# Interface mutations in a minibinder against a TetR-family regulator

The starting design is a 68-residue minibinder that rests its first and third helices against a mostly helical surface of its target, a TetR-family regulatory protein from Streptosporangiaceae. All structures and outcomes described here come from comparing computer predictions, and none has been measured.

Target sequence: MPKQVDYEARRRHIAEAVCDLIDRHGPEGVTLRDVAQQADVSMGAVQRCFATKDEMLAFALHRITERVTAQGQEEIAASAVNESAVTLLTATLRTIALIEPHQRRDARIMVAFTAHATAIPTLAEILRQAHAKTRDLLAWLIRYGQQTGAFRDDLDVDLEAETLLSLVEGSTSLALLGHRPTVPARDMLTRRIDGLLMRPSRPSRPASSTAIT

Starting design: PLPLEEQFDAIQGRLGKPPNELTEEELAAQTDEAAEEVFIEEYGAGGSPLYLFAFKPAAKFQMRKRRR

Predicted structure:
Amino acid sequence: MPKQVDYEARRRHIAEAVCDLIDRHGPEGVTLRDVAQQADVSMGAVQRCFATKDEMLAFALHRITERVTAQGQEEIAASAVNESAVTLLTATLRTIALIEPHQRRDARIMVAFTAHATAIPTLAEILRQAHAKTRDLLAWLIRYGQQTGAFRDDLDVDLEAETLLSLVEGSTSLALLGHRPTVPARDMLTRRIDGLLMRPSRPSRPASSTAIT
Amino acid sequence: PLPLEEQFDAIQGRLGKPPNELTEEELAAQTDEAAEEVFIEEYGAGGSPLYLFAFKPAAKFQMRKRRR
């Protein structure tokens, strides 16, 4: 019997086959037989890795989330000032919007999963929890920008976070449709973040302190 | 969860030395470890990995500011 590491590698292999089938046929067309054929394993191997079809689909969603997270880490690491609130929020929105050409497969899969999940309570709950965590991160980033003086103090932070989450979700779909492709989608995200910035438009009151370091 | 400043205070308290007594390499490594521990306490083991990866750079920025 192979070691426990081989079991997890098999699960990952099967999950990629699931993603491929969703990309090609949508999640409704995914069957255990099709997954076994796509992954070049027996149906028994699939069944030993996943107790239910919903568990298999949920694991495939997790794999996509891991890939998006790694992309976000790389985007932040590539920035020269990667710790500023503006940089972190920009990298986060750009990453999770799935608007880049190299993200197009994952974007198609996520849009298809989201549509499918509206009718399946267990999948809907998984996505609801994921969106809540994303919304909380966005709210945290806005609050961090307020603390550091980058963003205005008069923001309704929870509303702004929900607005950004909705903008990102819509941007994925609209880019896939060609309505707002990568470049104009990036520009819209940047302009929306600019709307949060602390304004210097009150000319009679200079800043009383200067942040250095 | 605690207010942000208190979260950063908790991170600072987990460093082996005050920030101004650590090299940049030591500060970055120790802050990453402390930030992960504080993140788990404040947001639980079920917190988003994406959230943690944004939290760590912010924590390092704050600890660098405290090296004065």

The two helices converge on the target's Trp140 and Tyr144. From helix 1, Leu4 lies against both of these and Arg143, Phe8 meets Tyr144, and Glu5 forms a hydrogen bond with the target's Gln147. In the loop before helix 3, Ser48 and the backbone of Gly46 engage the target's Lys133.

Helix 3 supplies the rest of the interface. Its Leu50 touches the target's Thr69 and Leu137, while Tyr51 covers the target's Asp136, Leu137 and Trp140. The binder's Phe55, Ala58 and Gln62 gather around the Trp140 and Tyr144 pair. Across the site, Phe53 leans on the target's Thr69, Gln73 and Ile76, and the binder's Pro57 and Phe61 reach the target loop carrying Glu83.

## 1. Mutation A45E

The first step, A45E, places a glutamate in the binder loop before helix 3, and the variant is expected to bind about as well as the starting design. Neither alanine nor glutamate makes a lasting contact with the target here, so the added charge probably has little to attract or repel. The starting design remains the current lead.

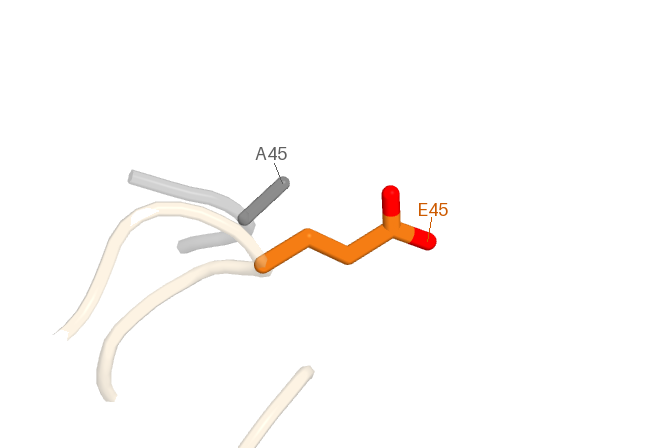
Close-up of A45E, with the old side chain in gray and the new one in orange; target residues, blue in other close-ups, are too distant to appear. Here and below, any dashes link polar atoms that lie close in one sampled model; some don't hold up in repeat predictions, and the text doesn't count them.

## 2. Mutation F61K

With F61K, in helix 3, the design is expected to be a weaker binder than the current lead. Phe61 rests against the target's Glu83, and a lysine might seem a natural partner for that acid. The variant cannot be placed on the target with confidence, however, so there is no evidence of a salt bridge and no contact to explain the decline. Phe61 stays.

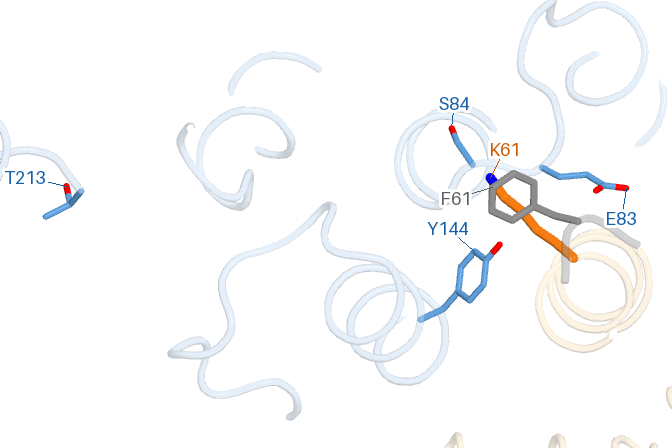
The F61K site, with target residues Glu83, Ser84, Tyr144 and Thr213.

## 3. Mutation Q7V

Q7V, in helix 1, is expected to give a weaker binder. Gln7 only grazes the target's Trp140, and the position of the valine variant on the target is uncertain. Valine has no side-chain hydrogen-bonding groups, and its branching close to the backbone suits a helix less well than glutamine does. Either property could contribute, although the contacts do not settle the matter. The mutation is dropped.

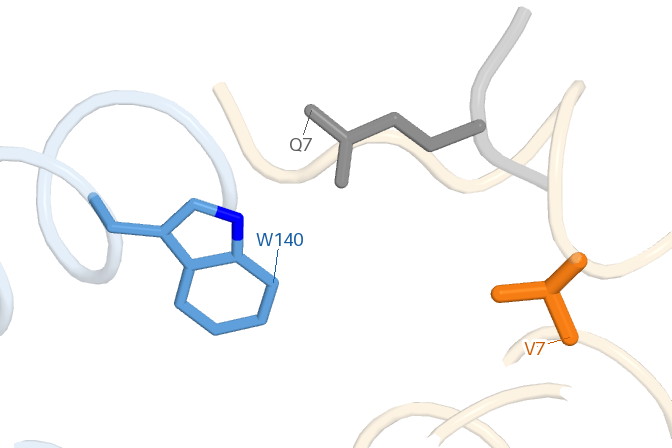
Q7V beside the target's Trp140, with the variant superimposed on the earlier design's pose.

## 4. Mutation A58S

This step adds a hydroxyl group to helix 3 through A58S, and the result is expected to be a weaker binder. The methyl group of Ala58 sits against the target's Trp140 and Tyr144, whereas the serine variant has no reliably modelled placement. One plausible reading is that a hydroxyl pressed against these rings gives up water without finding a good hydrogen-bond partner. The current lead keeps its alanine.

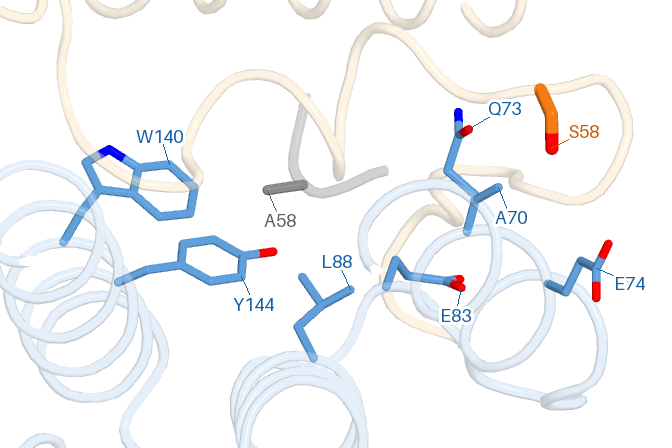
A58S overlaid on the earlier design's pose, with target residues including Glu83, Leu88, Trp140 and Tyr144.

## 5. Mutation P57I

P57I replaces a proline within helix 3, and the variant is expected to be a much stronger binder. Ile57 touches the same target residues as Pro57, namely Glu83 and Leu88, while the binder's Phe53 loses its contact with the target's Thr69. New partners therefore do not account for the gain.

Proline lacks the backbone amide hydrogen needed for regular helical bonding, so its removal may steady the helix that carries much of the interface. Isoleucine also offers more nonpolar surface to the target's Leu88. This one substitution cannot separate the two effects. The variant becomes the current lead.

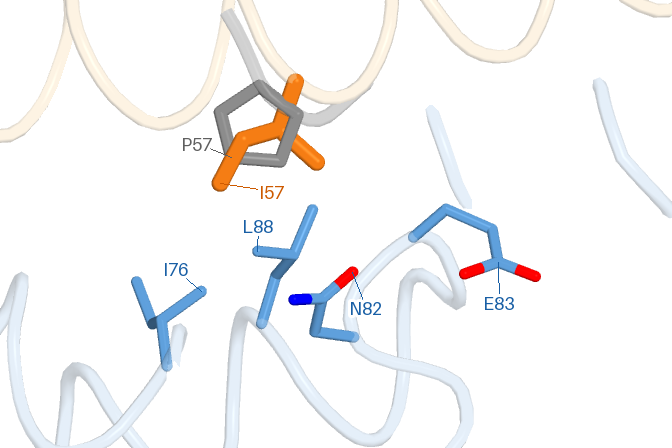
P57I among target residues Ile76, Asn82, Glu83 and Leu88.

## 6. Mutation F53W

Enlarging an aromatic side chain of helix 3 with F53W is expected to produce a much weaker binder. In the current lead, Phe53 lies on the target's Gln73 and Ile76. Tryptophan keeps Ile76 but exchanges Gln73 for Ala77, one turn farther along the target helix. The shift suggests that the bulkier indole cannot occupy the place where the phenyl ring fits. Phe53 is retained.

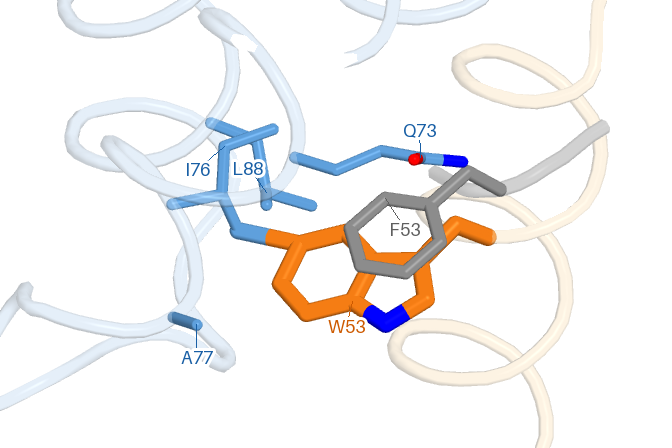
F53W, shown with the target's Gln73, Ile76, Ala77 and Leu88.

## 7. Mutation Y51F

When Y51F removes a hydroxyl near the start of helix 3, the design is expected to be a stronger binder. Both rings contact the target's Asp136, Leu137 and Trp140. The tyrosine shows no hydrogen bond to the target, even with Asp136 nearby, so its hydroxyl may be an unrewarded polar group beside the leucine and tryptophan. Phenylalanine would preserve the packing without that cost. Y51F joins P57I in the current lead.

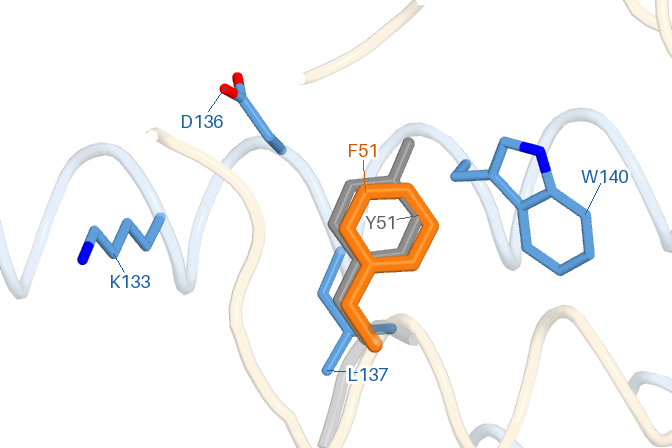
Y51F and the surrounding target residues Lys133, Asp136, Leu137 and Trp140.

## 8. Mutation F61A

F61A trims a helix 3 side chain to a methyl group and leaves expected binding essentially unchanged. Alanine still touches the target's Glu83, and the binder's Ile57 picks up its earlier contact with the target's Leu88 again. The ring at position 61 thus appears dispensable, which suggests that the decline in step 2 owes more to introducing lysine than to removing phenylalanine. Since alanine brings no clear benefit, the current lead stands.

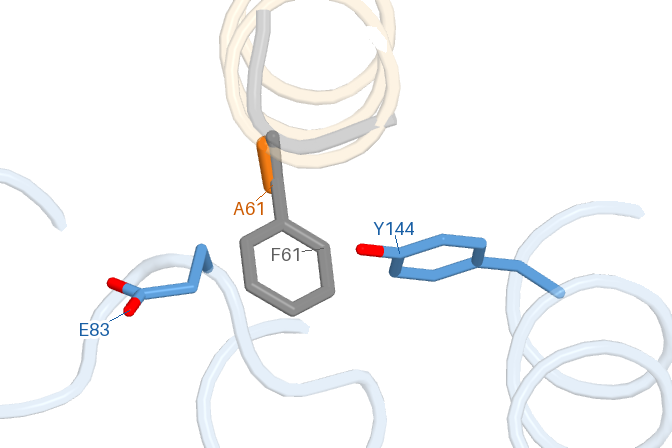
F61A next to the target's Glu83 and Tyr144.

## 9. Mutation L4P

The variant carrying L4P, at the beginning of helix 1, is expected to be a stronger binder. Proline keeps the leucine's contacts with the target's Trp140, Arg143 and Tyr144. Elsewhere in the binder, the backbone of Glu5 gains a hydrogen bond to the target's Gln147, and Gln62 recovers the contact with Tyr144 seen in the starting design.

Proline is often well tolerated in the first turn of a helix, where its missing amide hydrogen is not needed, and its rigidity may hold the neighbouring backbone toward Gln147. This would explain why it is favored here but not at position 57, inside a helix. L4P is carried forward with Y51F and P57I.

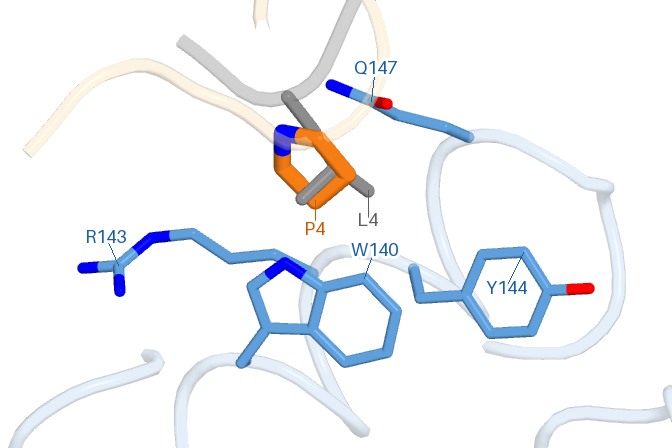
L4P with target residues Trp140, Arg143, Tyr144 and Gln147.

## 10. Mutation F51L

After F51L, the design is expected to be neither a stronger nor a weaker binder than the current lead. Leucine reaches the target's Asp136, Leu137 and Trp140, just as phenylalanine does. Around it, the binder's Glu5 adds a hydrogen bond to the target's Gln147, and its Tyr43 and Ser48 meet the target's Asp136 and Lys133 respectively, while its Gln62 parts from Tyr144. An aromatic ring seems unnecessary at position 51, though these other changes may partly compensate for its loss. Phe51 stays in place.

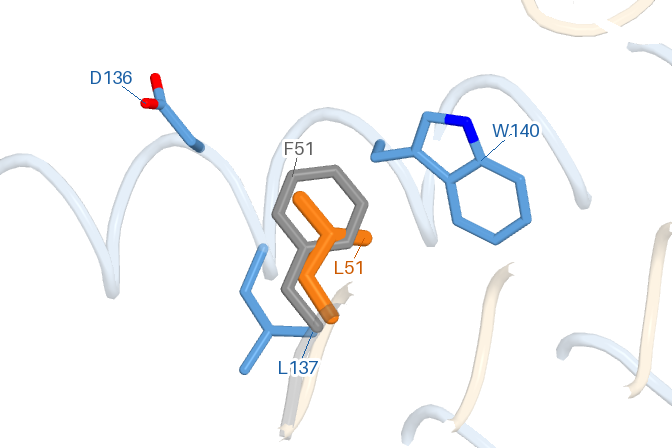
F51L against the target's Asp136, Leu137 and Trp140.

## 11. Mutation F51I

F51I puts leucine's isomer at the same position, and this variant is expected to be a much weaker binder. Ile51 retains the target's Asp136 and Leu137 but loses Trp140, and a new contact between the binder's Ala54 and the target's Leu88 does not make up the difference.

Tyrosine, phenylalanine and leucine all reach Trp140, and all branch farther from the backbone than isoleucine. Shape and reach therefore seem to matter here in addition to nonpolar character. The mutation is not kept.

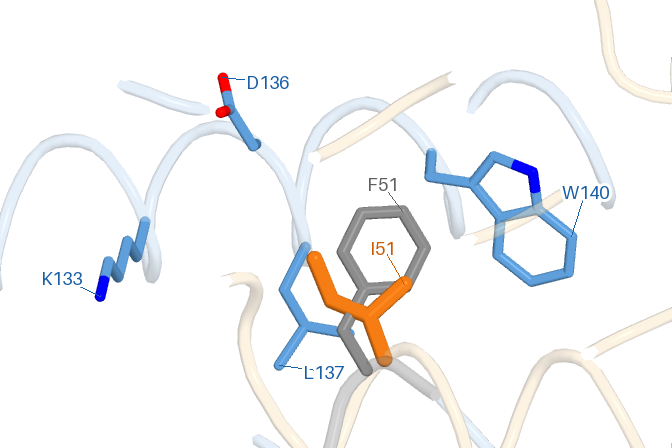
F51I, with the target's Lys133, Asp136, Leu137 and Trp140 drawn.

## 12. Mutation E5L

Exchanging an acid for a nonpolar residue in helix 1, E5L is expected to give a binder of similar strength. Like Glu5, Leu5 rests against the target's Gln147 and hydrogen-bonds to it through the backbone, an interaction that needs no particular side chain. The binder's Glu6 also gains a hydrogen bond to Gln147, without evident benefit. The current lead is unchanged.

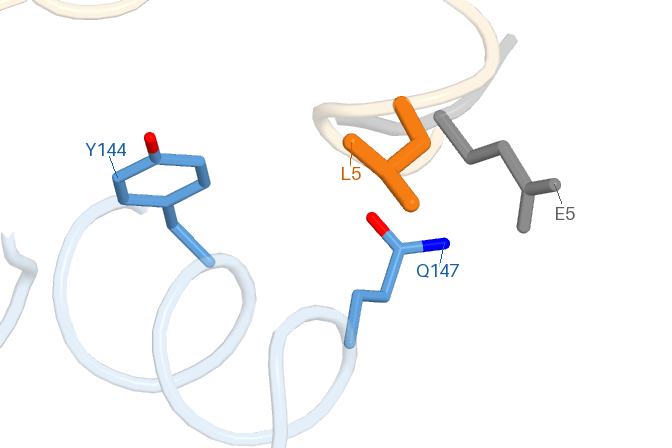
E5L near target residues Tyr144 and Gln147.

## 13. Mutation P49R

P49R, at the start of helix 3, makes no appreciable difference to expected binding. Pro49 only brushes the target's Thr69 and Gln73, and arginine does no more despite its length and charge. The position appears to lie at the rim of the interface, where a long side chain can remain in solvent. Arginine is not adopted.

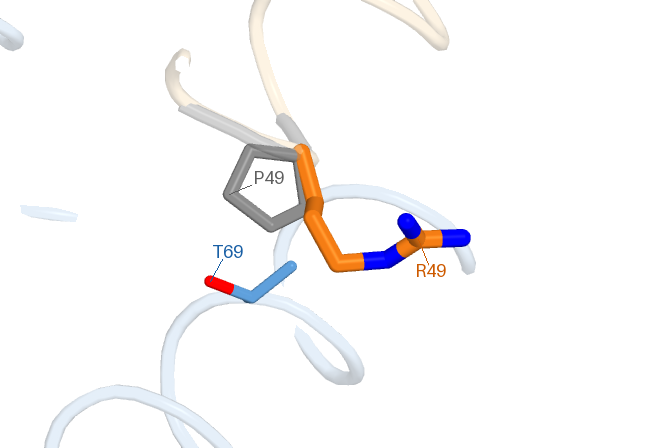
P49R and the target's Thr69.

## 14. Mutation P49S

With the small polar residue introduced by P49S, the variant is expected to bind on a par with the current lead. Serine has the same faint contact as proline with the target's Thr69 and Gln73. Unlike the proline replaced in step 5, Pro49 sits in the first turn of the helix, so there is probably little strain to relieve. It remains in the current lead.

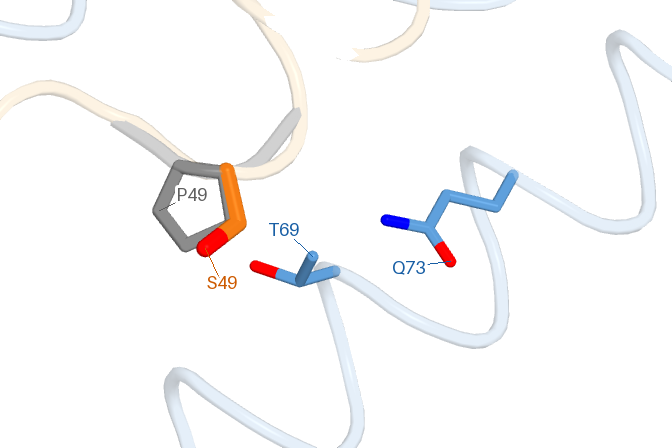
P49S alongside target residues Thr69 and Gln73.

## 15. Mutation E5S

E5S shortens a side chain in helix 1, and the design is expected to be a comparable binder. Ser5 preserves both the packing against the target's Gln147 and the backbone hydrogen bond to it. The similar behavior of glutamate, leucine and serine supports the inference that this position works mainly through its backbone. Glu5 is kept.

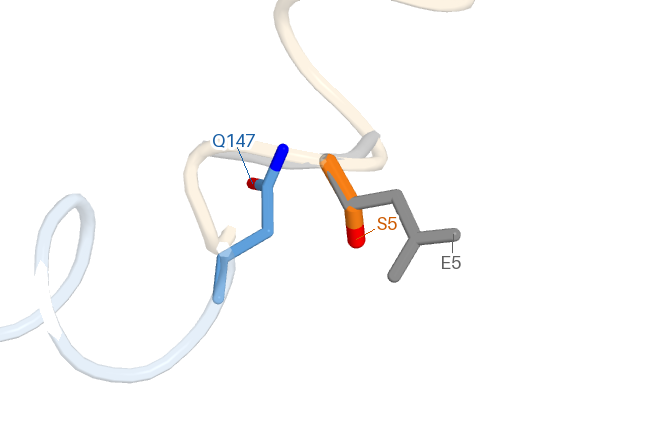
E5S beside the target's Gln147.

## The resulting design and what the target favors

The best design of the series is the one from step 9, combining L4P, Y51F and P57I. It is expected to be a much stronger binder than the starting design, and its interface is predicted with confidence.

Final design: PLPPEEQFDAIQGRLGKPPNELTEEELAAQTDEAAEEVFIEEYGAGGSPLFLFAFKIAAKFQMRKRRR

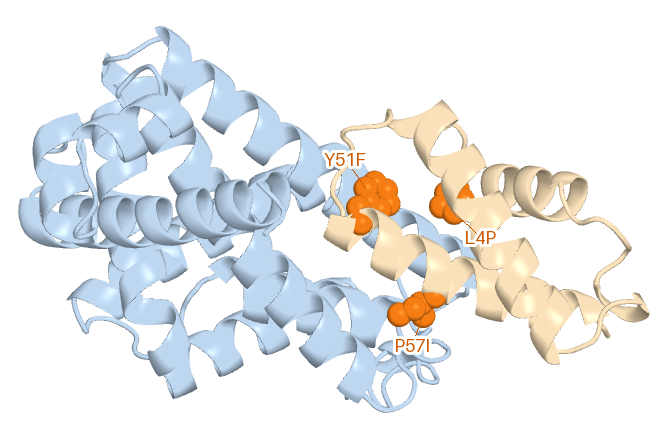
The whole final complex, with the target in pale blue, the binder in pale orange and the side chains that differ from the start as orange spheres.

The predictions favor a binder that surrounds the target's Trp140 and Tyr144 with well-fitted, mostly nonpolar side chains. The binder's Pro4, Phe8, Phe51, Phe55 and Ala58 provide this surface, supported by Gln62 against Tyr144 and a hydrogen bond from Gln7 to Trp140. The binder's Leu50 and Phe53 extend it to the target helix bearing Gln73, and Ile57 meets the target loop at Asn82 and Glu83. Backbone hydrogen bonds link binder positions 5 and 46 to the target's Gln147 and Lys133 respectively.

Among the residues tried, the predictions prefer proline at position 4, glutamine at 7, phenylalanine or leucine at 51, phenylalanine at 53, isoleucine at 57 and alanine at 58. Positions 5, 45 and 49 tolerate the substitutions tested, and 61 accepts alanine. The choices to avoid are valine at 7, isoleucine at 51, tryptophan at 53, proline at 57, lysine at 61, and a hydroxyl at 51 or 58. Overall, the modelled interface favors a helix 3 free of internal proline, with nonpolar side chains that match the target in shape as well as chemistry.